Edits to a minibinder against an AraC-type domain protein

The target is an AraC-type arabinose-binding/dimerisation domain-containing protein from Streptosporangiaceae, possibly one domain of it.

Target sequence: MTVVRAGSRWRDHRPAWSDLTAAGIFRMPAAGGHFDRHHHDCAEYWLIINGQATVWSGGHTYHVGPGDLLCTPTGDEHDILAVHSPLLGFFFEGPLPPGGRPGHLHTSPEQAAGHAVPLLPLPTDFTGSHHLA

Starting binder: MLSFTSLDEFLRAVDRKFDRNPDAGPSAWFSADPSTGELTLLVVVYTPDDNGAVTKQPFVFRGNARDPRLVRRARRYYDRMLEISRDSQLLF

Predicted structure:
């Protein structure tokens, strides 16, 4: 199997030769978005397809837009602090080592409960990409 | 927030929420502290609408951390929630 169709669950369609733990489309609306700050026992990557956001990764804030790839290593927390437009992306996770735990890992119950993601104006000093090149 | 002191009632409530919302995903927290005797299992179920906005429903179980069978049951359910969250397009 060489093509996984949009909207397919990764666990049901993963090519047998792939070592990616997870992959899929993600969305964050302009209004009513929600996110939980978390880390993984694997690396995770967010490719932004459309929209702009302010995100957190590994102790730093970044501006991201279409074509940008946020790369978060194992154990580093990541989060979405705000969107500036409706967000569409593709995430994927590297290999989960033996004994690694799947999914979202939290350091507190407050992280696990999550937070609303506000819609905020695009910062005047926005450094993310504006369009796919 | 729905609070429970019976693990069986907690599990039935969370399972029912997922049964009625097959596209939902969980966020979870587990803590067992033998020194205080406090056992906590938190599961927050996120249910999406068509635009990707979510409604969240938290469920919390509090029990006795000095009961090893109860701790093992709660921990096993927590691990199941982590497995469910792996493939959730809501939780990335």
């Amino acid at each position: 199997m060489t093509v996984v169709r949009a909207g397919s669950r990764w666990r049901d369609h993963r090519p047998a030769w792939s070592d990616l733990t997870a992959a899929g489309i993600f969305r964050m609306p302009a209004a009513g978005g929600h996110f939980d700050r978390h880390h993984h026992d694997c690396a995770e990557y967010w490719l932004i397809i459309n929209g702009q956001a302010t995100v957190w990764s590994g102790g730093h804030t970044y501006h991201v837009g279409p074509g940008d790839l946020l790369c978060t290593p194992t154990g580093d927390e990541h989060d979405i602090l705000a969107v500036h437009s409706p967000l569409l992306g593709f995430f994927f996770e590297g290999p989960l080592p033996p004994g690694g735990r799947p999914g979202h890992l939290h350091t507190s119950p407050e992280q696990a409960a999550g937070h609303a993601v506000p819609l905020l104006p695009l910062p005047t000093d926005f450094t993310g990409s504006h369009h796919l090149a | 927030m729905l609070s429970f002191t019976s693990l069986d009632e907690f599990l039935r409530a969370v399972d029912r929420k997922f049964d009625r919302n097959p596209d939902a995903g969980p966020s979870a927290w587990f803590s067992a502290d033998p020194s205080t005797g406090e056992l906590t299992l938190l599961v927050v179920v996120y249910t999406p609408d068509d635009n990707g906005a979510v409604t969240k429903q938290p469920f919390v179980f509090r029990g006795n951390a000095r009961d090893p069978r109860l701790v093992r049951r709660a921990r096993r359910y927590y691990d199941r929630m982590l497995e469910i969250s792996r493939d959730s397009q809501l939780l990335f």

All structures and binding effects described here come from computation, not from measurement.

Problem. Binder Leu42, on the third strand, rests against Pro109 in a target helix. What does Leu42→Ile do?

Solution. Computed binding hardly moves, and the starting design remains the running best. Isoleucine only grazes Pro109, and binder Ser27 loses its hydrogen bond to target His106. Neither contact seems decisive here.

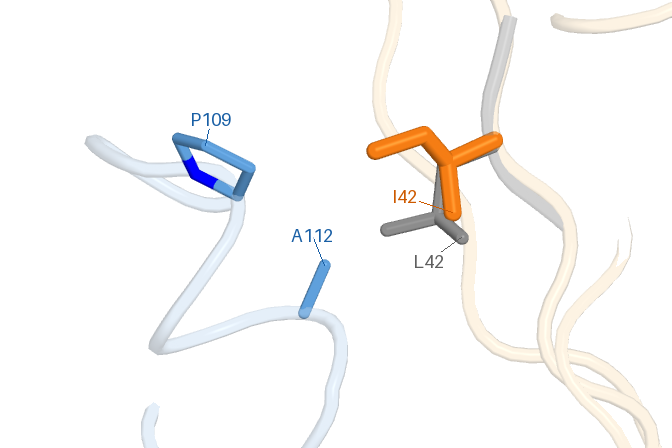
Leu42→Ile beside target Pro109 and Ala112, with the old side chain gray, the new one orange and target residues blue. Each close-up shows one of several predicted models, with close polar atoms joined by dashes; some don't hold up in repeat predictions, and the text doesn't count them.

Problem. Leu82, in the binder's second helix, lies against Pro102 and Leu105 of a target loop. How does Leu82→Ile fare?

Solution. Computed binding goes down, so leucine stays. Isoleucine keeps Pro102 but loses Leu105, and a new contact between binder Val44 and target Ala113 does not compensate. Branching closer to the backbone probably gives it the wrong shape to meet both loop residues.

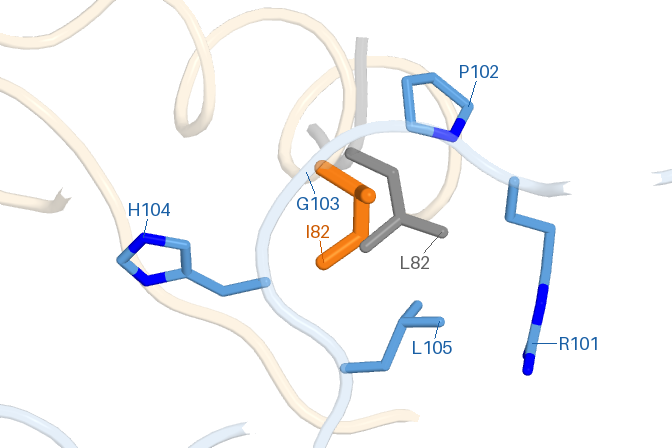
Leu82→Ile with target residues Arg101 through Leu105.

Problem. Trp29, on the binder's second strand, spreads across target His106, Thr107, Ser108 and Pro109. What follows from Trp29→Ser?

Solution. This mutant is inferior by the score and is dropped. Serine touches only Pro109, so it likely leaves bare much of the surface that the broad indole ring covered.

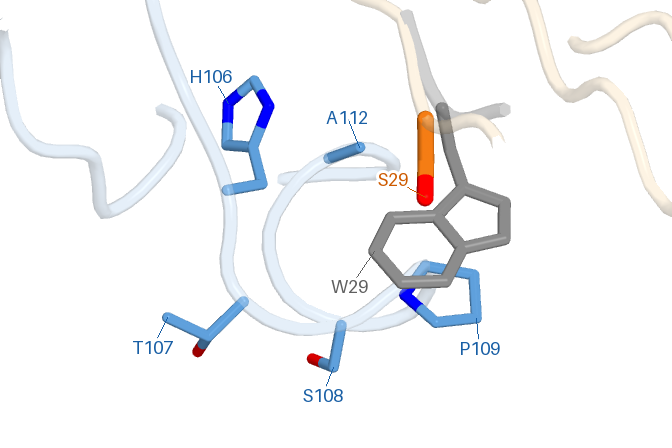
Trp29→Ser with target His106 through Pro109 and Ala112.

Problem. Leu91, in the binder's tail, leans on target His104 and hydrogen bonds to it through the backbone. Does Leu91→Phe matter?

Solution. The score is about the same, and the running best stands. Phenylalanine keeps both interactions, although binder Ser27 loses its bond to target His106. A backbone hydrogen bond needs no particular side chain, which may explain the tolerance.

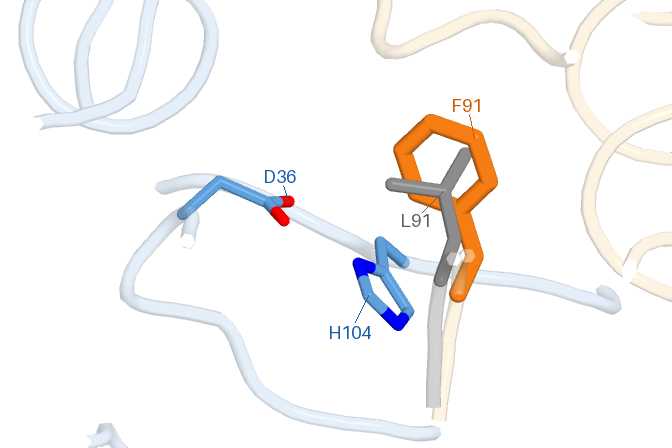
Leu91→Phe near target Asp36 and His104.

Problem. Ser27, on the binder's second strand, hydrogen bonds to target His106 and the backbone of Ala112. What about Ser27→Asn?

Solution. Computed binding stays level, and serine is kept. Asparagine retains the Ala112 bond, rests against His106 and bonds to target Asp36, while binder Val54 loses its backbone bond to target Gly32. The gains and losses may simply cancel.

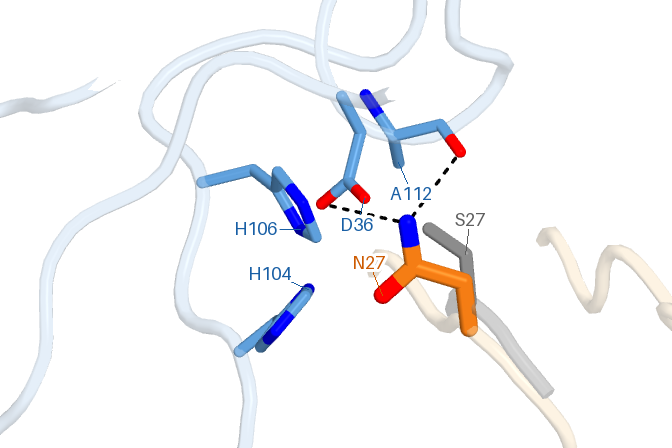
Ser27→Asn among target Asp36, His104, His106 and Ala112.

Problem. Binder Trp29 still covers target His106 through Pro109. How does Trp29→Leu compare?

Solution. Down goes computed binding, and tryptophan stays. Leucine reaches His106, Ser108 and Pro109 but misses Thr107. Taken with the serine mutant, this suggests that the site favors a large, flat ring, and that hydrophobicity alone falls short.

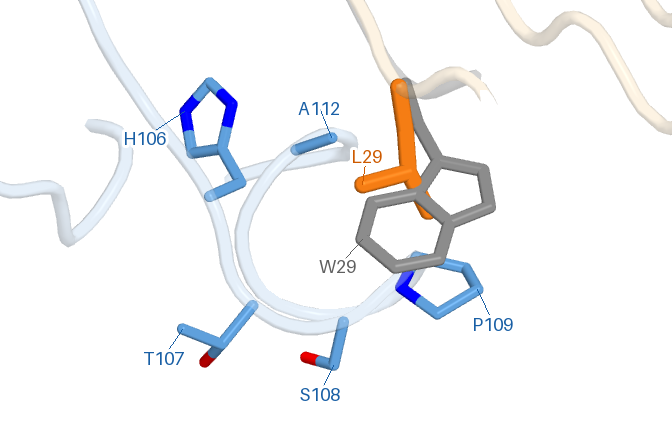
Trp29→Leu with target His106 through Pro109 and Ala112.

Problem. Asn51, in a binder loop, only brushes target Pro29. What does Asn51→Arg bring?

Solution. There is no clear change in the score, and the edit is left behind. Arginine also just brushes Pro29, and its charge apparently finds no partner.

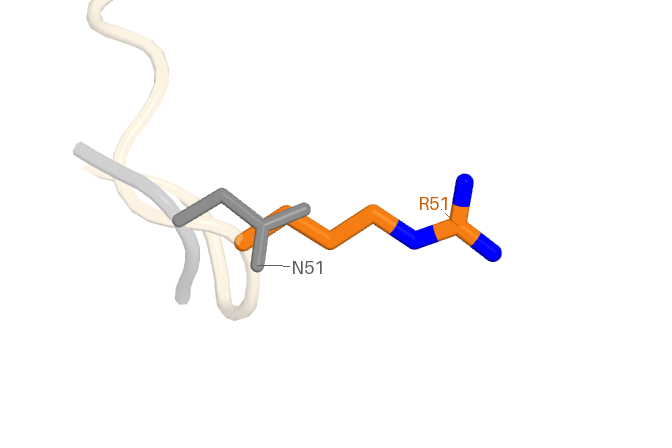
Asn51→Arg, with no target residue close enough to be drawn.

Problem. Gln89, in the binder's tail, skims target Gly7, Ser8, Ile25 and Phe26. What happens with Gln89→Asn?

Solution. The mutant ties with the running best, which is retained. The shorter amide skims the same residues plus target Gly24 and Phe91, but such glancing contacts probably contribute little.

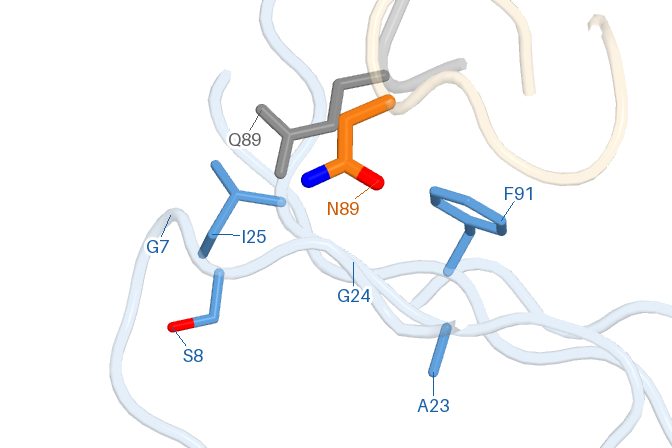
Gln89→Asn near target Gly7, Ser8, Ala23, Gly24, Ile25 and Phe91.

Problem. Binder Leu42 still sits on target Pro109. What is the effect of Leu42→Phe?

Solution. Computed binding goes up, and this mutant becomes the running best. The ring extends from Pro109 to Ala112 and Ala113, likely covering a nonpolar face of the target helix that neither leucine nor isoleucine spans. Binder Tyr46 also gains a hydrogen bond to the Ala112 backbone. The gain comes even though binder Trp29 leaves target Thr107 and binder Val54 loses its bond to target Gly32.

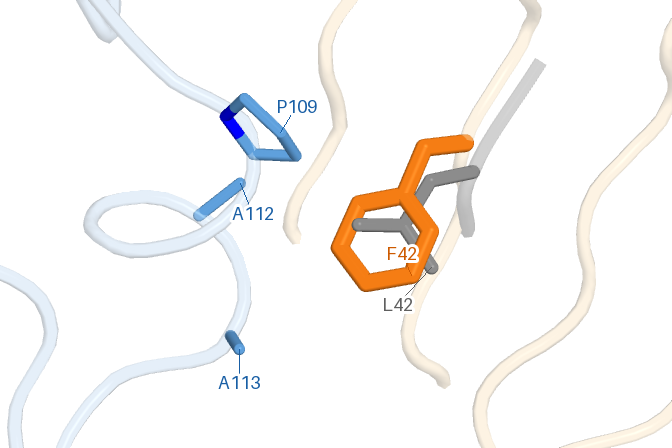
Leu42→Phe against target Pro109, Ala112 and Ala113.

Problem. In the running best, binder Leu82 touches target Arg101, Pro102 and Leu105. Where does Leu82→Ala lead?

Solution. Computed binding goes down sharply, and the edit is discarded. Alanine loses Leu105, as isoleucine did, and binder Tyr46 and Ser85 lose hydrogen bonds to the target backbone. Binder Tyr78 now touches target Arg101 and binder Asp79 forms a salt bridge with it, but these do not make up the loss. Leucine probably fills a hydrophobic space that a methyl group leaves open.

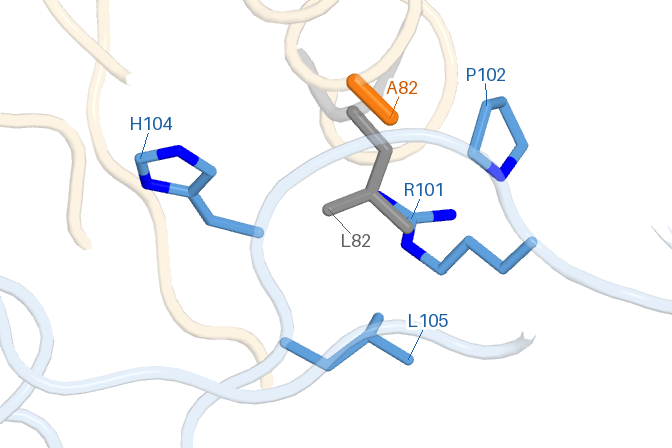
Leu82→Ala with target Arg101, Pro102, His104 and Leu105.

Problem. Ser85, in the binder's second helix, hydrogen bonds to the backbone of target His104. How does Ser85→Asn do?

Solution. The mutant is superior by the score, so Asn85 joins Phe42 in the running best. Asparagine keeps the hydrogen bond and also lies against His104, plausibly fitting the loop more snugly. Other contacts shift too, so the cause is uncertain: binder Val44 and Gln89 gain target Ala113 and Arg9, while binder Tyr46, Glu83 and Leu91 each give up an interaction.

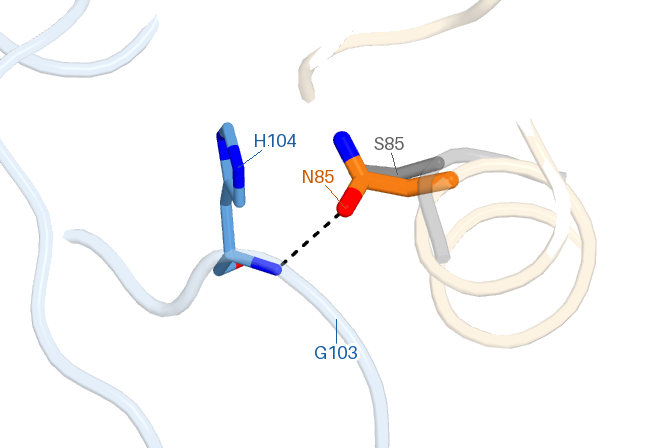
Ser85→Asn beside target Gly103 and His104.

Problem. Tyr78, in the same binder helix, makes only faint contact with target Leu105. What does Tyr78→Trp change?

Solution. Computed binding holds steady, and tyrosine stays. Tryptophan settles against target Arg101, which gains a salt bridge with binder Asp79 but also comes close to binder Arg75. Repulsion between the arginines may offset the new attractions.

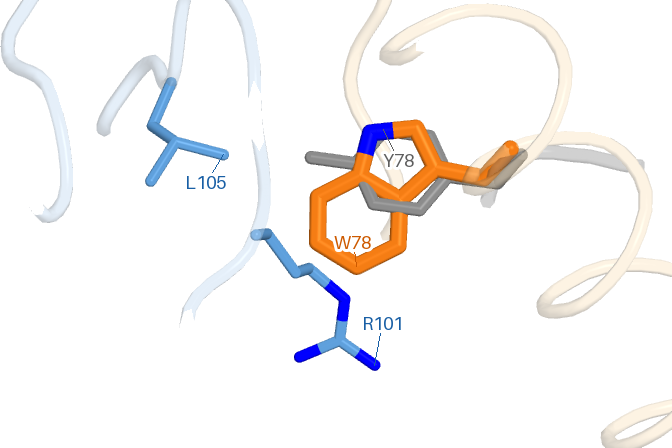
Tyr78→Trp near target Arg101 and Leu105.

Problem. Tyr46, on the binder's third strand, rests on target His34 and hydrogen bonds to the backbone of Ala113. What comes of Tyr46→Trp?

Solution. Up goes computed binding, and Trp46 enters the running best. The hydrogen bond is gone, but the larger ring meets target His34, Phe35, Asp36 and Gly114, and this wider coverage likely outweighs the loss. Binder Ala53 and Val54 also re-engage target Gly32, and binder Ser27 presses on target Ala112, while binder Val44 and Gln89 lose contacts.

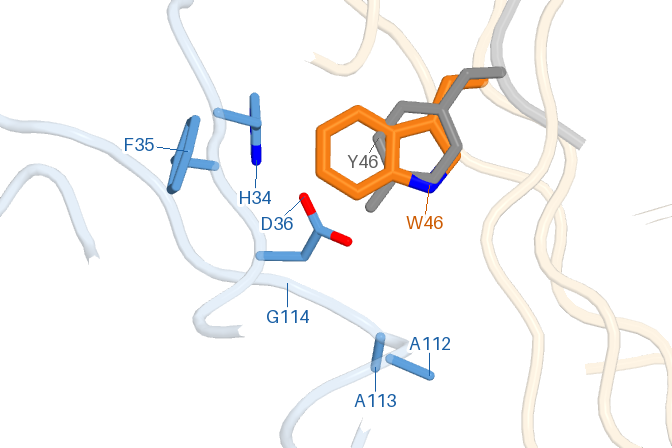
Tyr46→Trp with target His34 through Asp36 and Ala112 through Gly114.

Problem. Binder Phe42 spans target Pro109, Ala112 and Ala113. How does Phe42→Met compare?

Solution. The two are roughly even by the score, and phenylalanine is kept. Methionine holds Pro109 and Ala112 without Ala113, and binder Trp29 regains target Thr107. What this position needs, then, may be nonpolar reach as far as Ala112, with or without a ring.

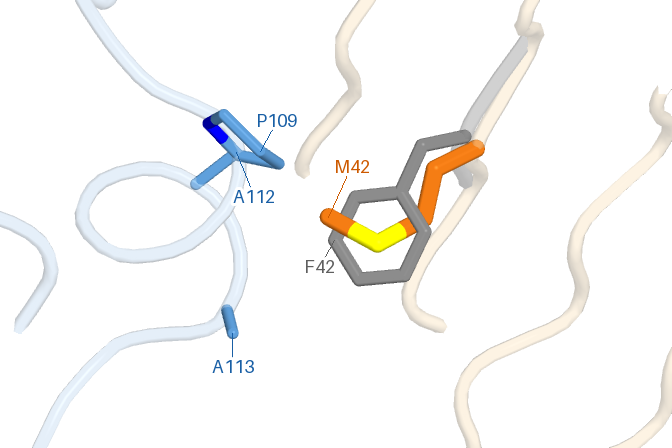
Phe42→Met against target Pro109, Ala112 and Ala113.

Problem. Arg86, in the binder's second helix, lies against target Thr21 and Pro102. What does Arg86→Gln do?

Solution. Computed binding is essentially unchanged, as is the running best. Glutamine touches the same residues, which suggests that the side chain's stalk matters more here than its charge.

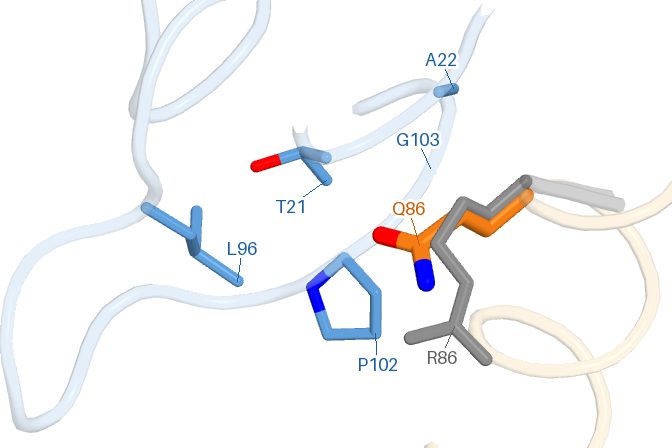
Arg86→Gln near target Thr21, Ala22, Leu96, Pro102 and Gly103.

Problem. Glu83, in that helix too, touches target Pro102. How does the charge reversal Glu83→Lys play out?

Solution. It makes little difference to the score, and glutamate remains. Lysine scarcely meets Pro102, binder Leu82 picks up target Arg101, and binder Lys56 loses a hydrogen bond to target Gly114. With no salt bridge at stake, the sign of the charge seems unimportant.

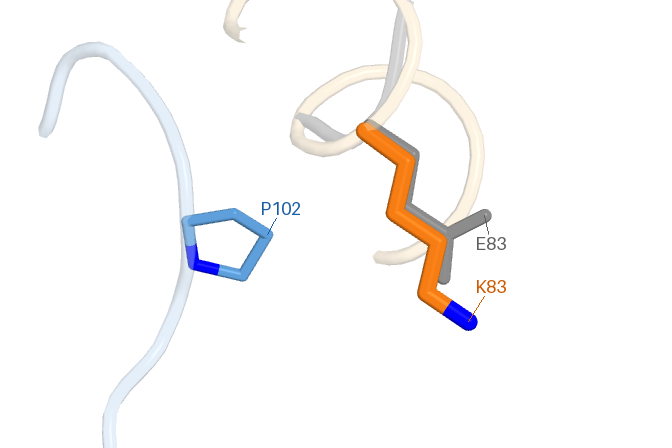
Glu83→Lys beside target Pro102.

Problem. Val54, on the binder's fourth strand, rests on target His34 and shares a backbone hydrogen bond with Gly32. What follows from Val54→Ser?

Solution. Computed binding is about level, and valine stays. Serine barely reaches either residue, so the contacts do not explain the even result, though the Gly32 bond has come and gone in earlier mutants without tracking the outcome.

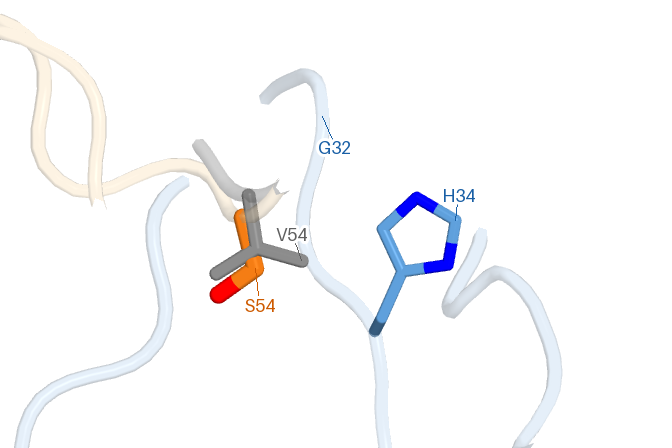
Val54→Ser near target Gly32 and His34.

The best design overall carries Leu42→Phe, Tyr46→Trp and Ser85→Asn. It is far superior to the start by the score, and its interface is predicted with confidence.

Final binder: MLSFTSLDEFLRAVDRKFDRNPDAGPSAWFSADPSTGELTLFVVVWTPDDNGAVTKQPFVFRGNARDPRLVRRARRYYDRMLEINRDSQLLF

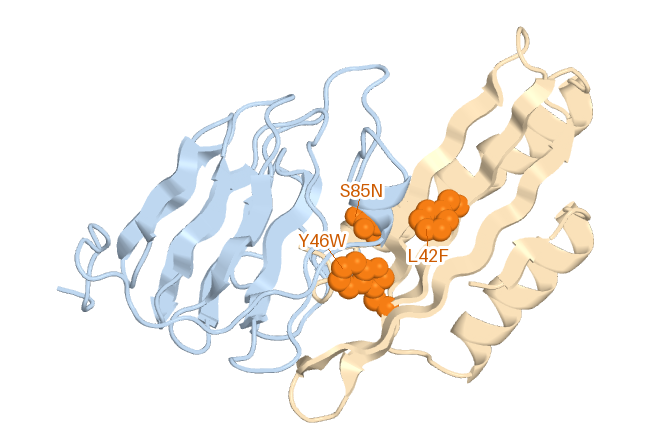
The final complex, with the target pale blue, the binder pale orange and the side chains that differ from the start as orange spheres.

What does this target want from a binder? The predictions favor broad side chains on the binder's strands: tryptophan at 29 over target His106, Ser108 and Pro109, phenylalanine or methionine at 42 reaching target Pro109 and Ala112, and tryptophan at 46 along target His34 through Asp36. On the binder's helix, they favor leucine at 82 against target Pro102 and Leu105, and asparagine at 85 to both bond to and lie against target His104.

The model also places binder Phe92 among target Phe26, Met28, Phe35, Trp46, Ile80 and Phe91, pairs binder Asp87 with target Arg11, and bonds binder Ala28 and Lys56 to target His106 and His34 respectively, though none of these was edited. The substitutions tried at binder positions 27, 51, 54, 78, 83, 86, 89 and 91 make little predicted difference. The changes to avoid, by these predictions, are shrinking binder Trp29 and reshaping or, above all, shortening binder Leu82.